A tryptophan on a surface loop is the most distinctive residue of this site, with helices and a short strand alongside it. The target is a polymerase nucleotidyl transferase domain-containing protein from Cyanophyceae, and the binder is a helical minibinder of 69 residues. Every structure and effect described here is computed, and none has experimental confirmation.

Target sequence: MNINQLIQEKREEIIMIAAKHGASNLRIFGSVARGEADENSDLDLLIDYDSKKRSPWFPLRLIRELETLLGCKVDIVTEQGLKDRIKERVLQEAMRL

Starting binder: NILEYHIRLVKEQVEKFGFSDSFEERALHAVRFRYQNGEPLSHDWLKGLLHFLAIEEGLYEKAEAIKNQ

Modelled complex:
């Protein structure tokens, strides 16, 4: 199955799982956002989070649940976690989920 | 620096207990995420992280060993 098709099919589930862990404003970046993904590509997600809702091991359980749902590796970052030199590029290519 | 120190500690624990590359990747992701988002790193936090991951992977003897070291 095409990763883009799977993400669209599971969109509401991805958002619900993220919200359960305190994450919102999900945006896709990287190879999926650029249309360069294949079956072995990671899903790169940029998020906002509510620090009062997250567990001390955030984002590990969120990643595990999304990987189980999607069958691919998932990488999760925040704007604060982006290096300054790549932040503009990531924000420009990011596609709101 | 404090990030590099904790990365080294993760790698040492992975080697000591024979954790997988996947386990190491998850542990390092959590360390970097916490550091980059301005949360403090500490030995106690790291020990808790490795214990949590070991439990999640079903590695109960290793989890107990981590807790007791």
């Amino acid at each position: 199955m095409n990763i883009n098709q799977l993400i669209q099919e599971k969109r509401e589930e991805i958002i619900m799982i993220a919200a359960k862990h305190g994450a919102s404003n999900l945006r896709i970046f990287g190879s999926v956002a650029r249309g360069e993904a294949d079956e072995n590509s990671d899903l790169d997600l940029l998020i906002d989070y509510d620090s009062k809702k997250r567990s001390p091991w955030f984002p590990l359980r969120l990643i595990r649940e999304l990987e189980t749902l999607l069958g691919c590796k998932v990488d999760i970052v925040t704007e604060q976690g982006l290096k300054d030199r790549i932040k503009e590029r990531v924000l420009q290519e990011a596609m709101r989920l | 620096n404090i990030l590099e120190y904790h990365i080294r500690l993760v790698k040492e624990q992975v080697e000591k207990f024979g954790f997988s590359d996947s386990f190491e990747e998850r542990a390092l992701h959590a360390v970097r995420f916490r550091y980059q988002n301005g949360e403090p790193l500490s030995h106690d936090w790291l020990k808790g992280l490795l214990h949590f991951l070991a439990i999640e992977e079903g590695l109960y003897e290793k989890a107990e060993a981590i807790k007791n070291q």

Each step mutates the reference, the best binder so far, and is compared with it. The first reference is the starting binder, which meets the target through its second and third helices and the loop between them.

The first step, E39Y, replaces the binder's loop residue Glu39, which lies against the target's Arg54 and forms a salt bridge with it. In terms of predicted binding, E39Y is a step backward from the reference. The tyrosine hydrogen-bonds to the target's Tyr49 and Arg54, but neutral bonds apparently do not make up for the charge pair.

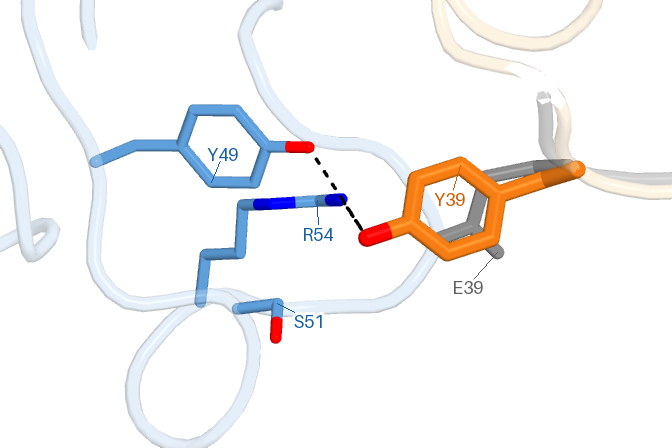
E39Y beside the target's Tyr49, Ser51 and Arg54, with the old side chain gray, the new one orange and target residues blue. Dashes in these pictures mark polar contacts in a single prediction; the discussion ignores those that don't recur across predictions.

W45V and L53M come together on the third helix, where Trp45 rests on the target's Trp57 and Leu53 on its Leu60. The variant's predicted affinity is maintained, and the reference stays. Valine and methionine keep the same partners, which suggests some freedom among nonpolar side chains here.

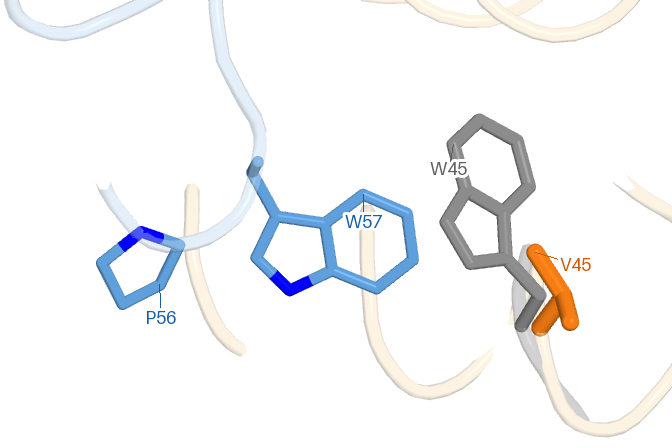
W45V near the target's Pro56 and Trp57.

L49Y changes the binder's Leu49, another third-helix contact for the target's Trp57. With L49Y present, the binder's hold is expected to loosen. The tyrosine reaches both Trp57 and Leu60 on the target, and salt bridges form elsewhere, but the binder's Ala30 loses Leu60. The ring may be crowding a closely fitted patch.

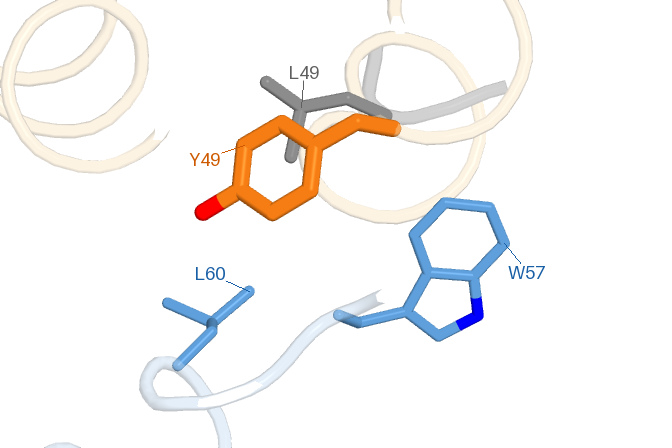
L49Y with the target's Trp57 and Leu60.

E25W and F33G both alter the second helix. Glu25 forms a salt bridge with the target's Lys73, while Phe33 sits against its Phe58, Pro59 and Thr78. The predicted result for binding is a large loss. The variant cannot be placed reliably on the target. Removing a well-packed ring for helix-weakening glycine is the likelier cause, though the step does not separate the mutations.

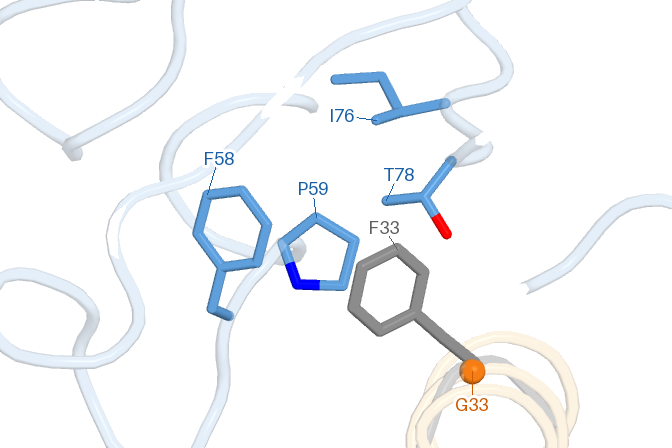
F33G, laid onto the reference's pose, with the target's Phe58, Pro59, Ile76 and Thr78.

L49F returns to the binder's Leu49 and its contact with the target's Trp57. The variant's modelled affinity is lower than the reference's. Like tyrosine, phenylalanine extends to the target's Leu60 while the binder's Ala30 loses it, so the trouble is probably ring bulk rather than the hydroxyl.

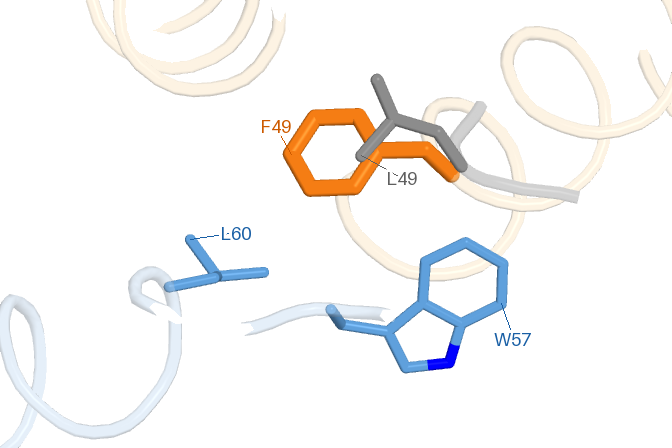
L49F with the target's Trp57 and Leu60.

I2E puts a charge at the start of the first helix, where Ile2 has no lasting contact with the target. For predicted binding, it is neither a gain nor a loss, and it is not kept. The glutamate finds no partner either, consistent with a position outside the interface.

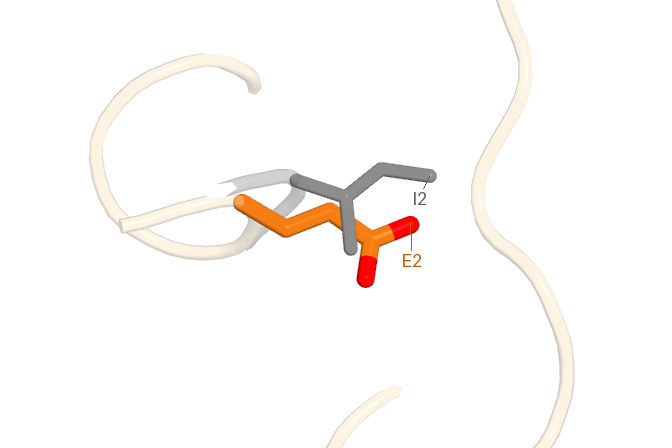
I2E, with no target residue near enough to draw.

H29W and N37I replace polar residues of the second helix. His29 touches the target's Ile63 and Asp75 and hydrogen-bonds to Asp75 and the Ile76 backbone. Asn37 lies against the target's Thr78 and bonds to it, with a backbone bond to Gln80. The variant's computed affinity decreases. The tryptophan settles on the target's Ile63 and Ile76 and the isoleucine on its Tyr49, but neither keeps the hydrogen bonds. Those bonds probably matter, although the cost cannot be assigned to either position.

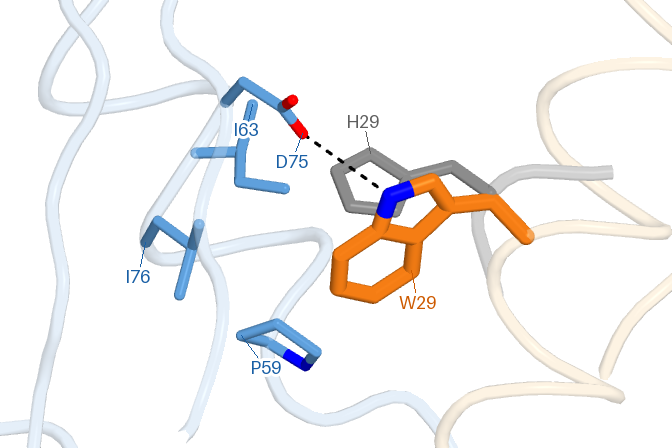
H29W among the target's Pro59, Ile63, Asp75 and Ile76.

F52Y adds a hydroxyl to the third helix's Phe52, which spans the target's Trp57, Leu60 and Arg61. With it, the binder's grip is predicted to hold, leaving the reference unchanged. The ring keeps its contacts and gains a hydrogen bond to Arg61, while the binder's Glu56 shifts its salt bridge from the target's Arg61 to Arg64. This looks like an even exchange.

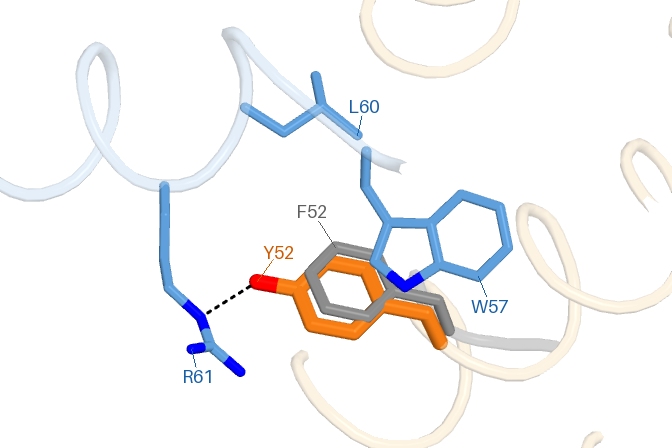
F52Y against the target's Trp57, Leu60 and Arg61.

G48I adds a side chain at the third helix's Gly48, which only grazes the target's Trp57. The prediction for binding is a large loss, and no dependable bound arrangement emerges. Glycine probably leaves room for the target's indole ring, room that a branched side chain would fill.

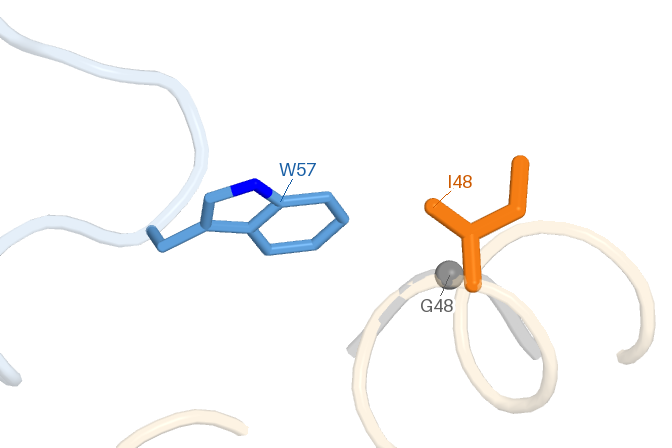
G48I next to the target's Trp57.

E25W is next paired with Q36Y on the second helix. Glu25 pairs with the target's Lys73, and Gln36 rests on its Gly81. Predicted affinity is similar to the reference's, and neither mutation is kept. The tyrosine still covers Gly81, while the tryptophan just brushes the target's Glu67 and Val74. The Lys73 salt bridge seems dispensable, which strengthens the suspicion that F33G caused the earlier large loss.

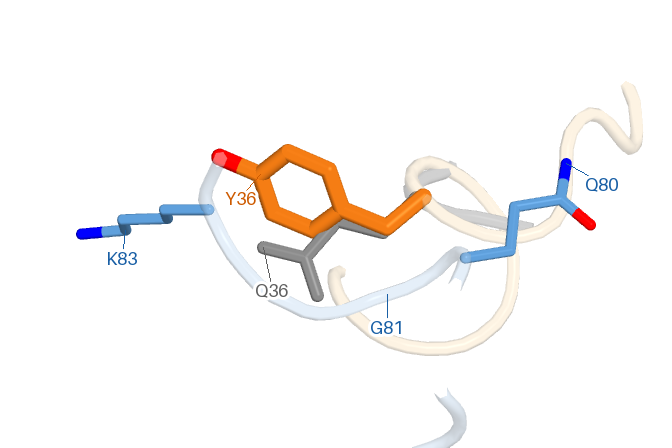
Q36Y near the target's Gln80, Gly81 and Lys83.

E12R and F52Y combine a charge reversal at the first helix's Glu12, which has no steady target contact, with the change at Phe52, over the target's Trp57, Leu60 and Arg61. In predicted binding, the pair is an improvement, and it becomes the reference. The binder's Tyr52 lies on Trp57 and Arg61, its Glu56 again switches to the target's Arg64, and Arg12 stays clear of the target. Since F52Y alone is neutral, the gain seems to need E12R, but the contacts do not show why.

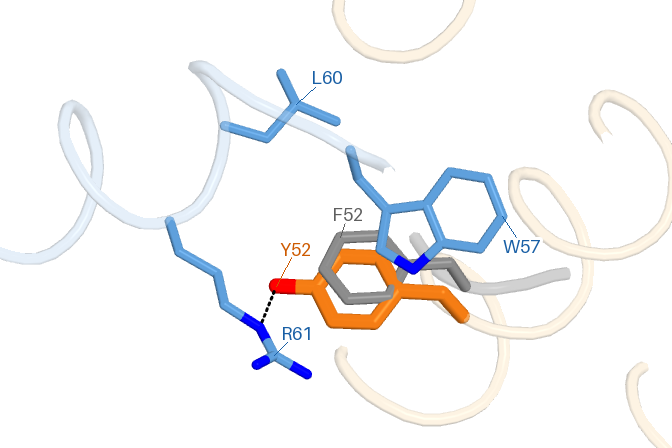
F52Y with the target's Trp57, Leu60 and Arg61.

I7V trims Ile7, another first-helix residue without a steady target contact. The variant's predicted affinity increases, and I7V joins the reference. Valine makes no lasting contact either, so the interface offers no explanation; a change in the binder's own packing is one possibility.

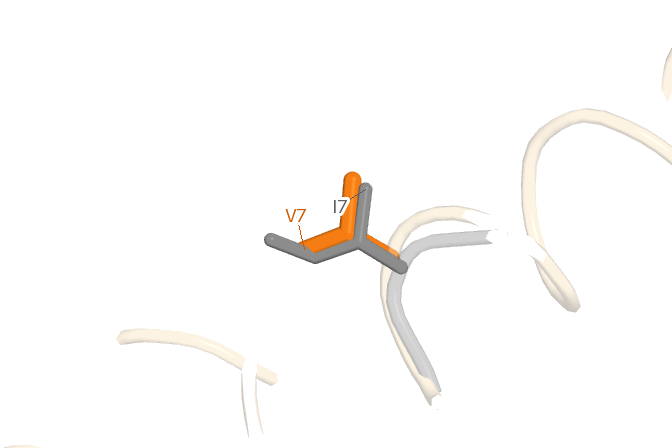
I7V, with no target residue within drawing range.

Q36S shortens the second helix's Gln36, which now rests on the target's Gly81 and makes a backbone hydrogen bond with its Gln80. With serine there, the hold is expected to loosen sharply. Serine hardly reaches either residue, and the binder's Glu39 loses its packing against the target's Tyr49. Given that tyrosine is tolerated alongside E25W, the position appears to need size more than a particular polar group.

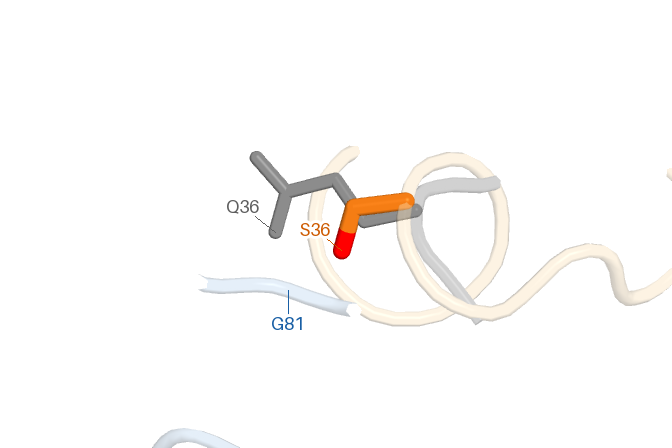
Q36S beside the target's Gly81.

L53S makes the third helix's Leu53 small and polar where it meets the target's Leu60. The computed outcome is a large loss of binding. Serine scarcely contacts Leu60, the binder's Ala30 loses it too, and its Gln36 and Asn37 give up contacts farther away. New contacts from the binder's Glu25 and Arg26 do not compensate. With methionine tolerated earlier, the likely requirement is nonpolar cover for the target's leucine.

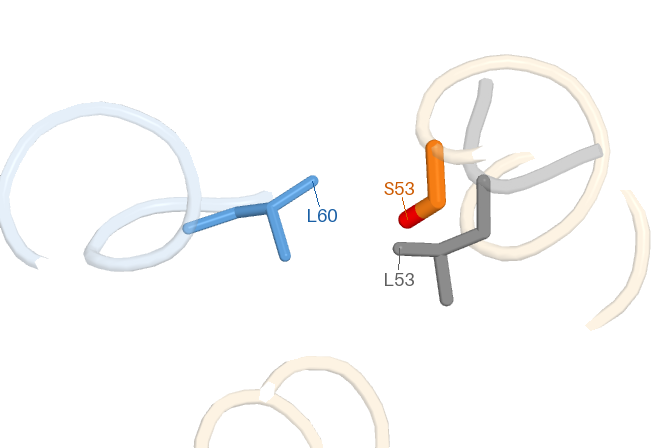
L53S facing the target's Leu60.

E39D and L49G shorten residues in the loop and third helix. The binder's Glu39 now touches and hydrogen-bonds to the target's Tyr49 as well as pairing with Arg54, and its Leu49 contacts the target's Trp57. Modelled affinity is far lower than the reference's, and the binder finds no reliable placement. Shorter reach in the loop, lost cover for the tryptophan, or both could be responsible.

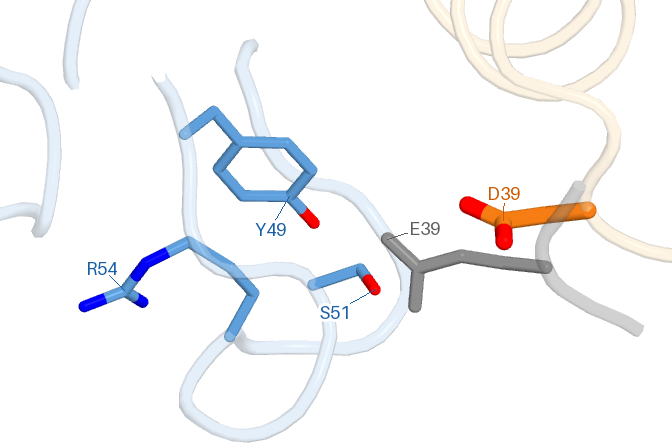
E39D with the target's Tyr49, Ser51 and Arg54.

R34F accompanies L49V. The second helix's Arg34 bonds to the backbone of the target's Pro56 but sits near the like-charged Arg54, while the binder's Leu49 lies on the target's Trp57. The pair neither helps nor harms predicted binding, and is not carried forward. Phenylalanine lies against the target's Arg54 and Phe58, and valine keeps Trp57. Relief of repulsion may offset the lost bond, and valine's tolerance fits a preference for compact aliphatic side chains at binder position 49.

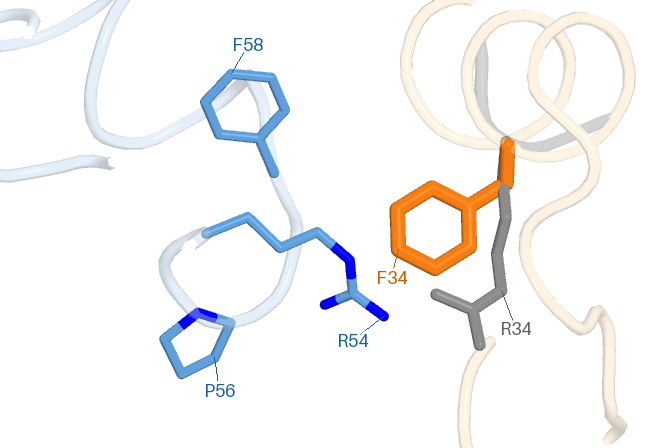
R34F near the target's Arg54, Pro56 and Phe58.

H29Y changes the second helix's His29, which in the current reference only skims the target's Pro59, Ile63, Asp75 and Ile76. The variant's computed affinity increases, making it the new reference. Tyrosine nestles against Pro59 and Ile63 and hydrogen-bonds to Asp75 and the Ile76 backbone, and the binder's Phe33 gains contact with Ile76. The phenol probably suits this mixed surface by supplying packing and hydrogen bonds together, whereas tryptophan, tried with N37I, supplies only packing.

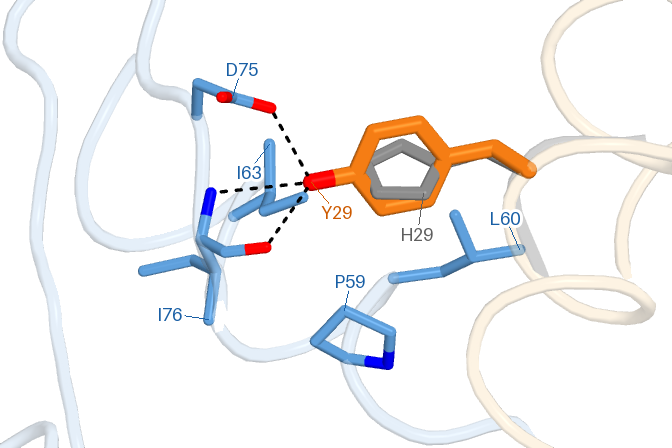
H29Y among the target's Pro59, Leu60, Ile63, Asp75 and Ile76.

E39K reverses the charge of the loop's Glu39, which lies against the target's Tyr49 and Arg54, hydrogen-bonding to the first and forming a salt bridge with the second. With lysine present, the hold is predicted to loosen greatly. Lysine sets a positive charge beside Arg54, and the binder's Phe33 and Asn37 also lose the target's Tyr49. Repulsion in place of attraction probably unsettles this whole edge.

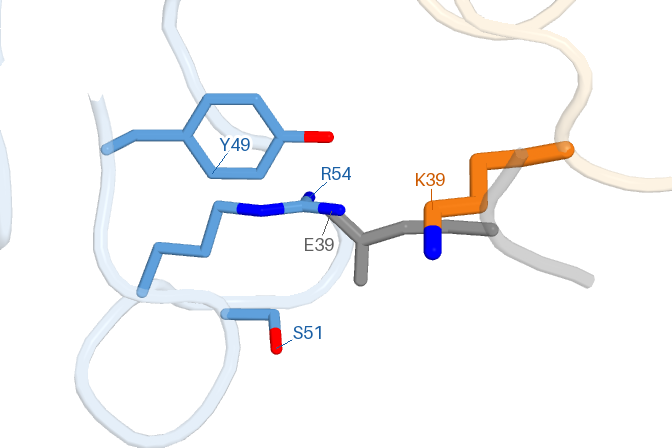
E39K with the target's Tyr49, Ser51 and Arg54.

E39D, now alone, keeps the charge but shortens the same Glu39 between the target's Tyr49 and Arg54. The predicted effect on binding is a large loss. Aspartate retains the salt bridge but loses the packing and the bond to Tyr49, which the binder's Phe33 also leaves. Charge alone is evidently insufficient, and glutamate's length seems necessary to engage both partners. This mutation could account for much of the earlier loss with L49G.

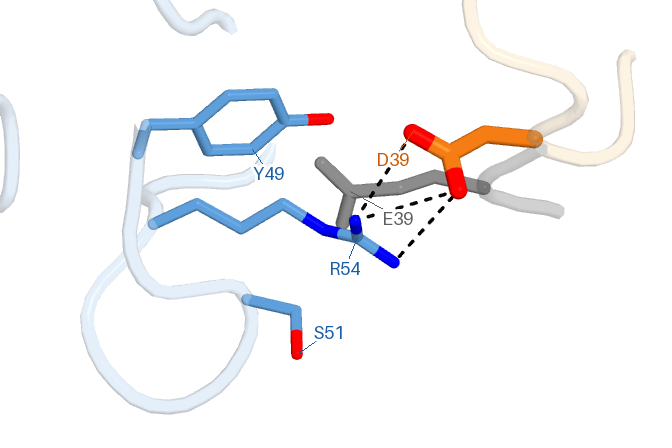
E39D on its own, with the target's Tyr49, Ser51 and Arg54.

The best design carries I7V, E12R, H29Y and F52Y. It is predicted to bind far better than the starting binder, with a confidently modelled interface.

Final binder: NILEYHVRLVKRQVEKFGFSDSFEERALYAVRFRYQNGEPLSHDWLKGLLHYLAIEEGLYEKAEAIKNQ

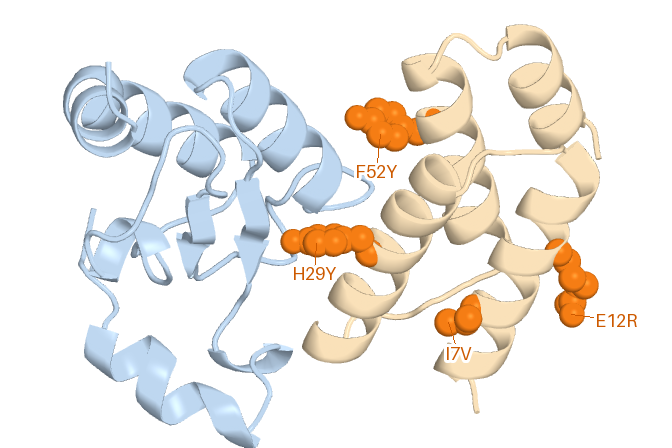
The final complex, with the target pale blue, the binder pale orange and the side chains that differ from the start as orange spheres.

The predictions favor a binder that covers the target's Trp57 and Leu60 closely without crowding them. On the binder, that means glycine at 48, a compact aliphatic residue at 49, nonpolar side chains at 45 and 53, and an aromatic ring at 52, with Glu56 pairing with a nearby target arginine. Along the second helix, they favor tyrosine at 29 to reach the target's Asp75 and Ile76 backbone, and a sizeable side chain at 36. Phe33 and Asn37 are worth keeping, though neither is tested alone. In the loop, glutamate at 39 offers both the charge and the length for the target's Arg54 and Tyr49. Val7 and Arg12 accompany predicted gains that direct contacts do not explain. The changes to avoid are bulk at 48, rings at 49, serine at 36 or 53, probably glycine at 33, and a shorter, neutral or positive residue at 39.